# Editing a minibinder against ApaG

The starting design is an 84-residue minibinder that rests its second and third helices against the strands of the bacterial protein ApaG. All structures and binding outcomes described here come from computation, not from experiments.

Target sequence: MAADHEYSATTRSIMVAVRPFYVDDQSSPEDGQFVFAYRIRIENHGDETVQLRARHWRIIDGLGRLQEVRGAGVVGEQPVLAPGESFEYTSGAPLTTPSGIMGGSYQMESAGGETFEVQIPTFSLDSPHATHTIN

Starting design: MSRAERLAARVERKIDRIYNEGLTTAEAAKTLAEGWNLWFLFLFDVRANHPGNPRLQRALKRLVRALVPLMKEVFRRAEEEANQ

Modelled complex:
């Protein structure tokens, strides 16, 4: 019941849904290794074809440290989404704390050459090893 | 070589660059982010195409154990430089 956490946000009729999960078999809490993954679905509900060109992630760990990641595409692709199309992929983020928060944006390009940002919903990265250290 | 093995080799080369090429903190952080991206591609390729392969599972674990200390060091350098 509580394991199905899906976060979503929509920008200019482009919906981004994120389902994060903990990768237990690649994590080692005693060594400060916490591996998280997330499945992302991007849906074009608009009337114009767009292409994903770049990503920008902001990651905040359990100690409040900010990490930013920028790169071309996602998983080696720059998907083109016609109206009504969607794209799904899975990737992940490592932390040295048992929990954190992620958010960011995709840079999209419309058929007319305009670039714009699509928001990625802010979501939590949760592991069974998290203890509240904020008091 | 399988795709999984090529991805693992690419992760190794990113690790080697961080240790051996005298990178700035910004360059090391970018190279490290690339290494993590490749490691996740490796993970999910192994899960999809080589489930239960013990050699590839050992490679996954060896590489994550190499990447995590590098991540801690890059964080340390970045924090130190921001305080200067």
């Amino acid at each position: 019941m509580a394991a199905d956490h899906e976060y979503s946000a929509t920008t200019r009729s482009i919906m981004v849904a994120v389902r994060p999960f903990y990768v237990d078999d690649q994590s080692s809490p005693e060594d400060g290794q916490f591996v998280f993954a997330y499945r992302i679905r991007i849906e074009n509900h608009g009337d114009e074809t767009v292409q994903l060109r770049a990503r920008h992630w902001r990651i905040i760990d359990g100690l409040g440290r900010l990490q930013e990641v920028r790169g071309a595409g996602v998983v080696g692709e720059q998907p083109v989404l016609a109206p009504g199309e969607s794209f799904e992929y899975t990737s992940g983020a490592p932390l040295t704390t048992p929990s954190g928060i992620m958010g960011g944006s995709y840079q999209m390009e419309s058929a007319g050459g305009e670039t714009f940002e699509v928001q990625i919903p802010t979501f939590s990265l949760d592991s069974p090893h998290a203890t509240h250290t904020i008091n | 070589m399988s795709r999984a093995e090529r991805l693992a080799a690419r992760v190794e080369r990113k690790i080697d660059r961080i240790y051996n090429e005298g990178l700035t903190t910004a360059e090391a952080a970018k190279t490290l982010a690339e290494g993590w991206n490749l490691w996740f591609l490796f993970l999910f390729d192994v899960r999809a195409n080589h489930p239960g392969n013990p050699r590839l599972q050992r490679a996954l674990k060896r590489l994550v154990r190499a990447l995590v200390p590098l991540m801690k060091e890059v964080f340390r350098r970045a924090e130190e430089e921001a305080n200067q």

On binder helix 2, Trp36, Trp39, Phe40 and Phe44 cover a surface that includes target Val35, Ala37 and Pro94, while Arg47 pairs with target Asp25. Helix 3 reaches target Gln33, Gln67, Pro94 and Thr96. Each candidate is made from, and compared with, the best design so far, called the reference. Edits always refer to the binder.

## p.Leu60Asp

Q: Leu60, on helix 3, only grazes target Gln26. What happens with aspartate there?

A: Computed binding goes down sharply, and the model finds no reliable placement for the binder. So faint a contact explains little; leucine may instead support the binder's own fold.

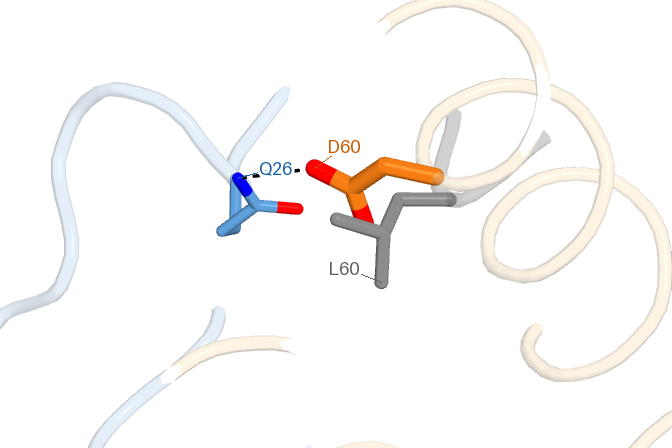
The p.Leu60Asp site beside target Gln26, with the old side chain gray, the new one orange and target residues blue. Each close-up shows one of several predicted models, with close polar atoms joined by dashes; the description keeps to bonds found in a majority of the models.

## p.Ala33Val

Q: Ala33, on helix 2, makes no lasting contact with the target. How does valine fare?

A: The candidate ranks far worse, and its docking becomes uncertain. Contacts offer no explanation, although valine's branched side chain could crowd its neighbours or weaken the helix.

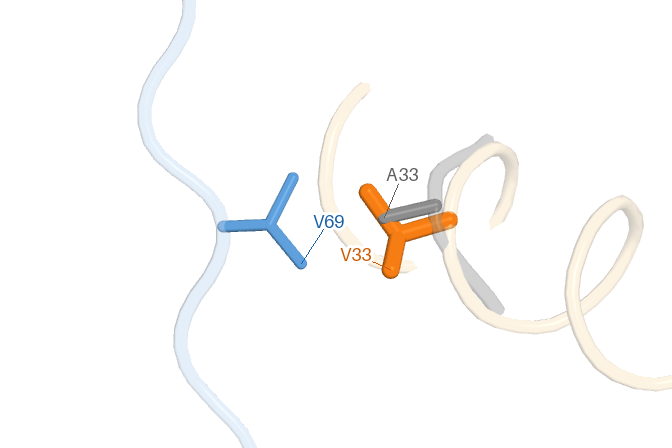
The p.Ala33Val site with target Val69.

## p.Phe44Ile

Q: Phe44, on helix 2, lies against target Ala37 and Thr90. What does isoleucine do in its place?

A: The edit is predicted to be strongly deleterious. No dependable complex emerges. Isoleucine is also hydrophobic, so the ring's reach and flat shape probably matter.

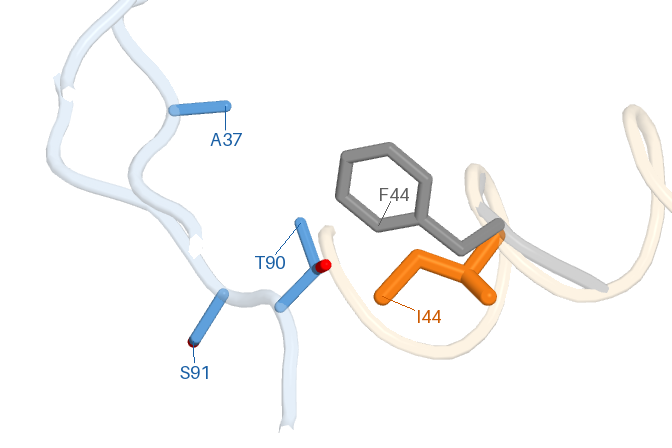
The p.Phe44Ile variant overlaid on the reference pose, with target Ala37, Thr90 and Ser91.

## p.Trp36Phe

Q: Trp36, on helix 2, rests on target Pro94. What follows from using the smaller phenylalanine?

A: By the model, this candidate is far less likely to bind, and its position is unresolved. Aromatic faces pack well against proline, and tryptophan's broader face may be needed here.

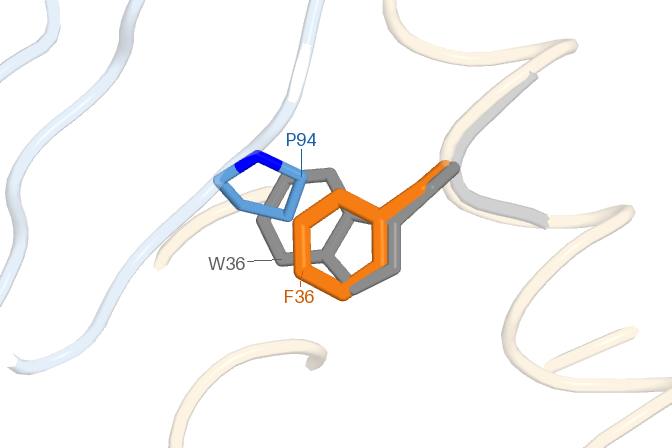
The p.Trp36Phe variant superimposed on the reference pose, with target Pro94.

## p.Arg47Met/p.Lys72Arg

Q: Arg47 on helix 2 forms a salt bridge with target Asp25, and Lys72 on helix 3 leans on target Thr96. How do methionine and arginine, respectively, compare?

A: Together they are computed to be highly unfavorable, leaving no trustworthy arrangement. Uncharged methionine cannot keep the salt bridge, a plausible cause, but the two effects cannot be separated.

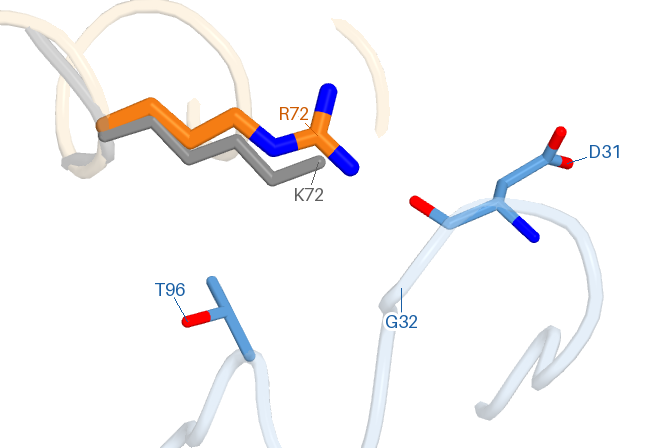
The p.Lys72Arg site, overlaid on the reference pose, with target Asp31, Gly32 and Thr96.

## p.Trp39Tyr

Q: Trp39, on helix 2, sits against target Gln26 and Val35. What is the effect of tyrosine?

A: Computed binding goes up greatly, and this candidate replaces the starting design as the reference. Tyr39 trades the earlier packing for a hydrogen bond to target Gln26. A smaller ring tipped with a hydroxyl seems to suit this polar neighbour better.

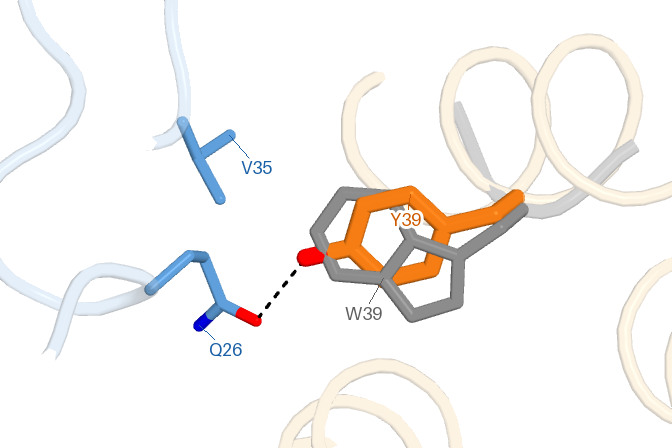
The p.Trp39Tyr site with target Gln26 and Val35.

## p.Lys61Arg

Q: Lys61, on helix 3, brushes target Asp25 and Gln26. Where does arginine rank?

A: It ranks worse, so lysine stays. Arg61 keeps only a faint contact with target Gln26. Since the charge is unchanged, side-chain shape may matter, though these light contacts are thin evidence.

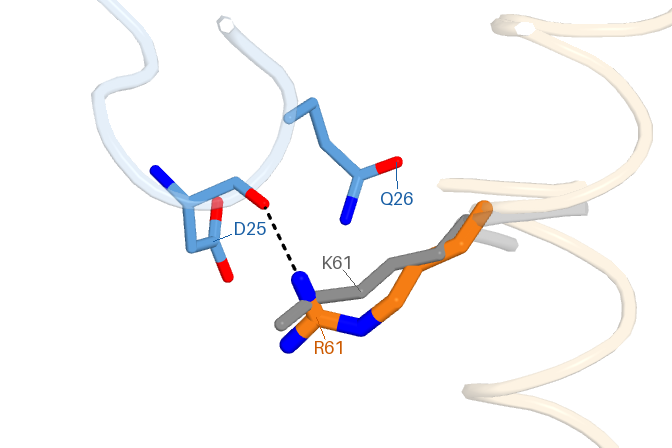
The p.Lys61Arg site with target Asp25 and Gln26.

## p.Arg47Tyr

Q: Binder Arg47 is the salt-bridge partner of target Asp25. What if it alone changes, to tyrosine?

A: The prediction is strongly deleterious, and the binder can no longer be placed with confidence. This supports the idea that arginine's pairing with the aspartate helps anchor helix 2.

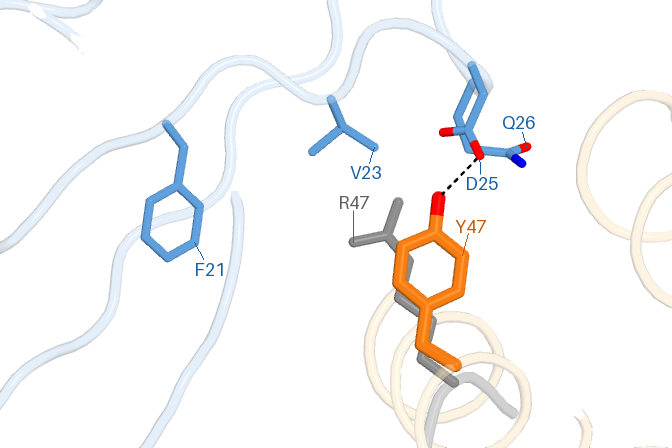
The p.Arg47Tyr site with target Phe21, Val23, Asp25 and Gln26.

## p.Trp36Phe/p.Lys72Arg

Q: Binder Trp36 covers target Pro94, while binder Lys72 touches target Thr96 and now hydrogen-bonds to the backbone of target Asp31. How do phenylalanine and arginine fare with Tyr39 present?

A: The candidate ranks far worse and has no well-defined binding mode. Given its earlier result alone, p.Trp36Phe could account for this, so the effect of p.Lys72Arg remains unknown.

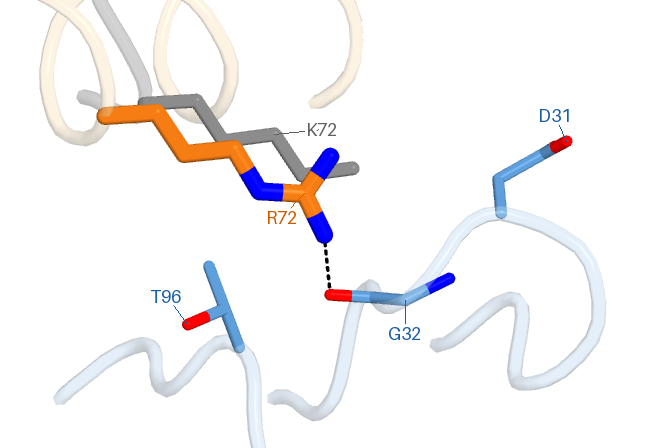
The p.Lys72Arg site with target Asp31, Gly32 and Thr96.

## p.Glu79His

Q: Glu79, on helix 3, just reaches target Arg65. What does histidine change?

A: Computed binding goes down steeply. His79 has no stable target contact. Elsewhere, binder Val64 leaves target Gln33, and binder Lys72 loses its bond to the target Asp31 backbone. Glutamate's attraction to the arginine may help position the whole helix.

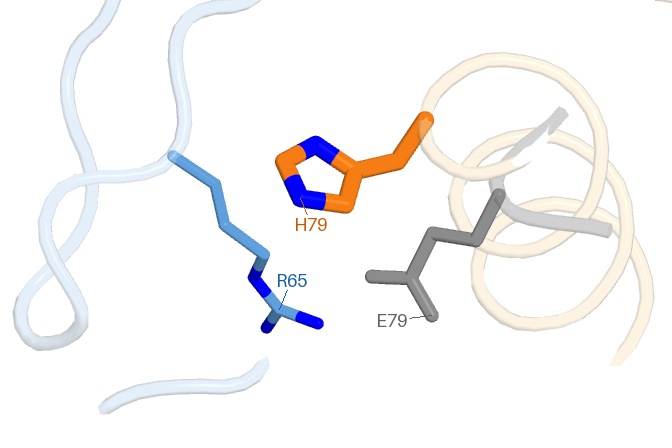
The p.Glu79His site with target Arg65.

## p.Leu41Phe/p.Lys61Ser

Q: Leu41 on helix 2 meets target Val75, and Lys61 on helix 3 skims target Asp25 and Gln26. What comes of enlarging the first and shortening the second?

A: Binding becomes much less likely, by the model. Phe41 still meets target Val75, and Ser61 lightly touches target Gln26. The contacts change too little to explain the drop; added bulk, lost charge or both could be responsible.

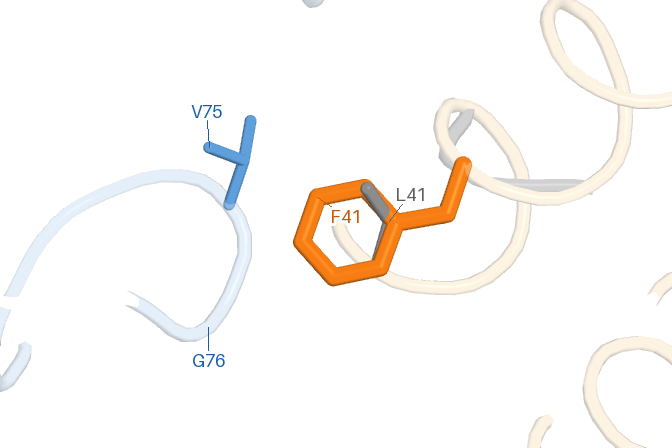
The p.Leu41Phe site with target Val75 and Gly76.

## p.Phe75Gln

Q: Phe75, on helix 3, presses against target Gln67. How does polar glutamine compare?

A: The edit is predicted to be beneficial and joins Tyr39 in the reference. Gln75 makes only glancing contacts with target Asp61, Arg65 and Thr96. These polar surroundings may accommodate an amide more readily than a hydrophobic ring.

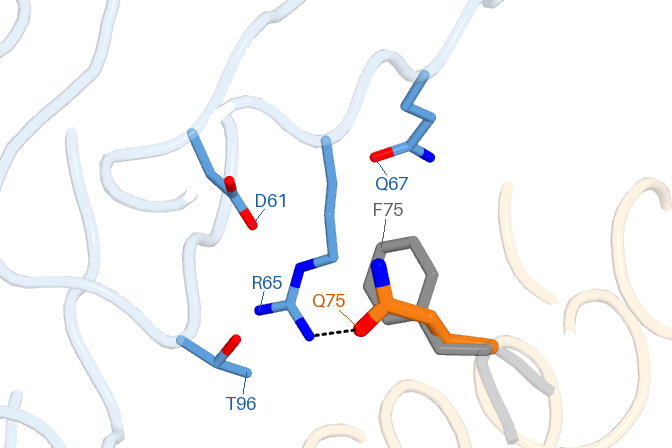
The p.Phe75Gln site with target Asp61, Arg65, Gln67 and Thr96.

## p.Phe40Leu/p.Arg47Lys

Q: On helix 2, Phe40 spans target Val35, Ser91, Gly92, Ala93 and Pro94, and Arg47 pairs with target Asp25. What results from leucine and lysine, respectively?

A: The pair is computed to be very unfavorable, with no convincing docked structure. Leucine may cover the flat stretch around the glycine poorly, and lysine may lack arginine's reach. Neither edit is tested alone.

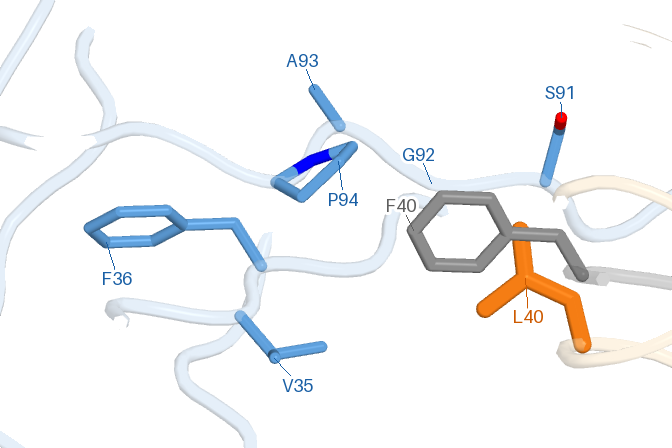
The p.Phe40Leu site with target Val35, Phe36 and Ser91 through Pro94.

## p.Lys61Tyr

Q: In the current reference, binder Lys61 hydrogen-bonds to the backbone of target Asp25. What happens with tyrosine?

A: This candidate ranks far worse. Tyr61 loses that bond and merely brushes target Gln26. Lysine's slim, flexible chain and terminal amine probably fit here in a way that neither tyrosine nor arginine matches.

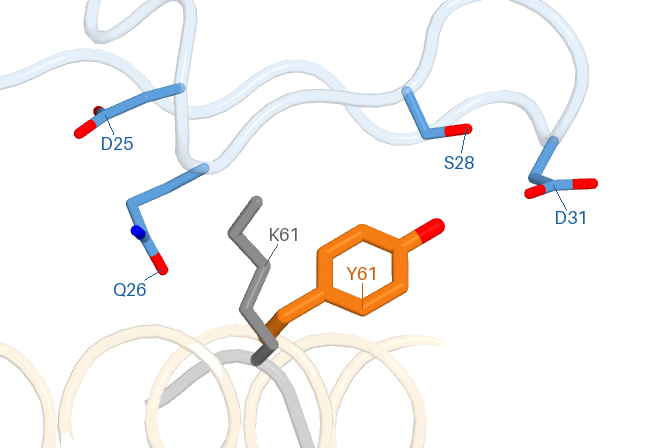
The p.Lys61Tyr site with target Asp25, Gln26, Ser28 and Asp31.

## p.Val68Phe/p.Gln75Arg

Q: On helix 3, Val68 contacts target Gln33, and Gln75 grazes target Asp61, Arg65 and Thr96. What do the larger phenylalanine and arginine do?

A: Computed binding goes up, and both edits enter the reference. Phe68 reaches target Gln33, Phe34, Val35, Pro94 and Thr96, although binder Val64 loses its contact with Gln33. Arg75 hydrogen-bonds to target Thr96 and lies against target Arg65, bringing like charges close. The added contacts may outweigh that repulsion, but neither edit can be credited alone.

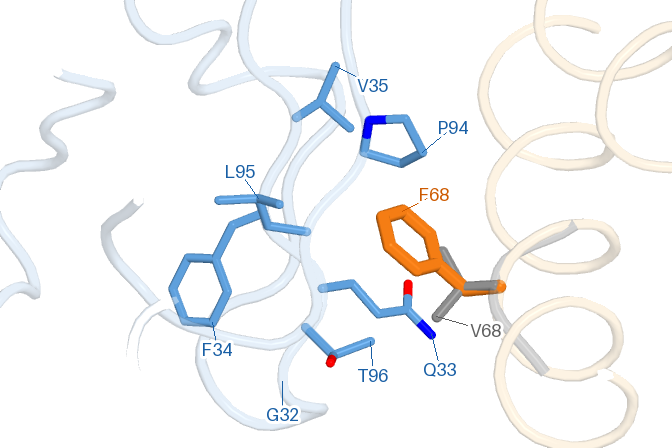
The p.Val68Phe site with target Gly32 through Val35 and Pro94 through Thr96.

## p.Phe68Tyr

Q: Binder Phe68 nestles among target Gln33, Phe34, Val35, Pro94 and Thr96. What does adding a hydroxyl do?

A: The edit is predicted to be about neutral, so Phe68 stays. Tyr68 packs similarly and hydrogen-bonds to the backbones of target Phe34 and Leu95. The binder's own Arg65 also gains bonds to target Gln33 and the backbones of target Gln26 and Ser27. The cost of stripping water from these polar groups may cancel the gain.

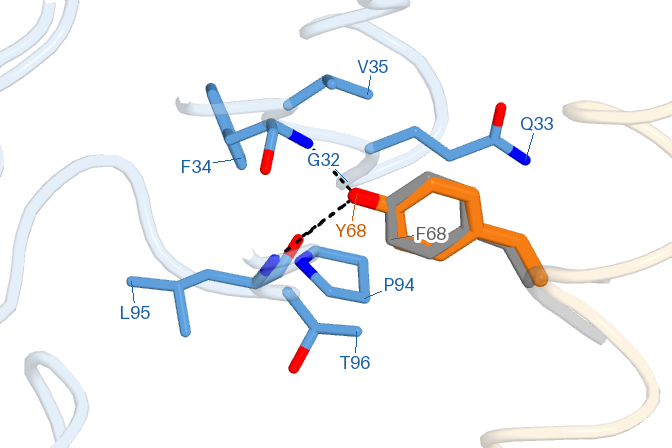
The p.Phe68Tyr site with target Gly32 through Val35 and Pro94 through Thr96.

## p.Leu41Ala

Q: Leu41, on helix 2, rests against target Val75. What follows from trimming it to alanine?

A: Computed binding is essentially unchanged, and the reference keeps leucine. Ala41 makes no persistent target contact, which suggests that touching Val75 contributes little.

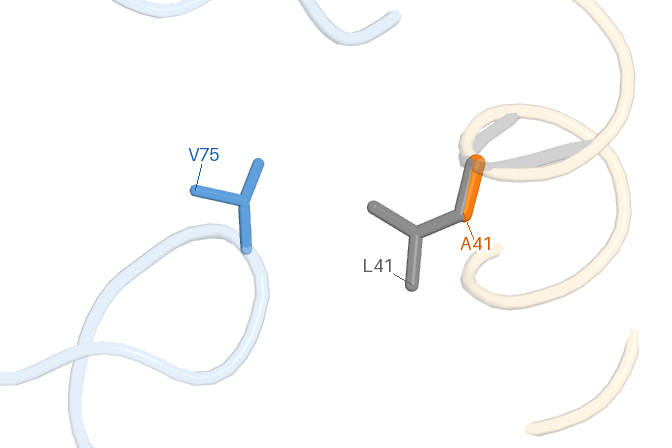
The p.Leu41Ala site with target Val75.

## The final design

The best design overall carries p.Trp39Tyr/p.Val68Phe/p.Phe75Arg relative to the start. It ranks far better than the starting design, and its interface is predicted with confidence.

Final sequence: MSRAERLAARVERKIDRIYNEGLTTAEAAKTLAEGWNLYFLFLFDVRANHPGNPRLQRALKRLVRALFPLMKEVRRRAEEEANQ

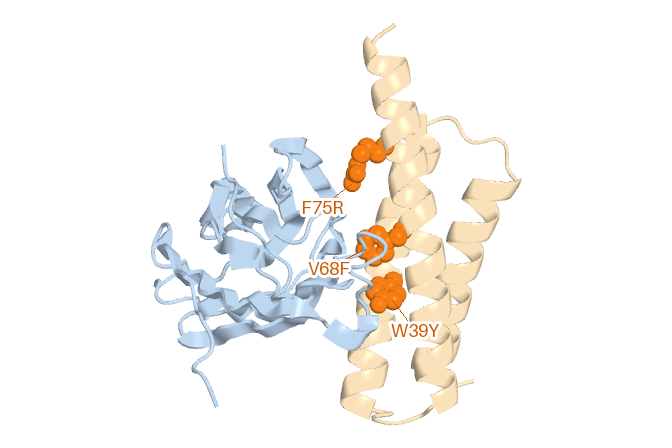
The final complex, with the target pale blue, the binder pale orange and side chains that differ from the start as orange spheres.

## What ApaG wants from a binder

The predictions favor an aromatic core on binder helix 2: Trp36 on target Pro94, Phe40 across target Val35 and Ser91 through Pro94, and Phe44 against target Phe21, Ala37, Thr90 and Ser91. Beside this core, they favor specific polar partners: binder Tyr39 for target Gln26, and binder Arg47 and Lys61 for the side chain and backbone of target Asp25, respectively.

On helix 3, the model prefers phenylalanine or tyrosine at 68 combined with arginine at 75, where glutamine also outranks phenylalanine. Binder Lys72 contacts target Asp31 and Thr96, though its separate importance is untested. Binder position 41 accepts leucine or alanine.

The predictions argue against shrinking the aromatics at binder positions 36 and 44, and possibly 40, and against replacing Arg47 or Lys61. They also favor keeping binder Ala33, Leu60 and Glu79, where the edits tried are costly despite little or no direct contact with the target.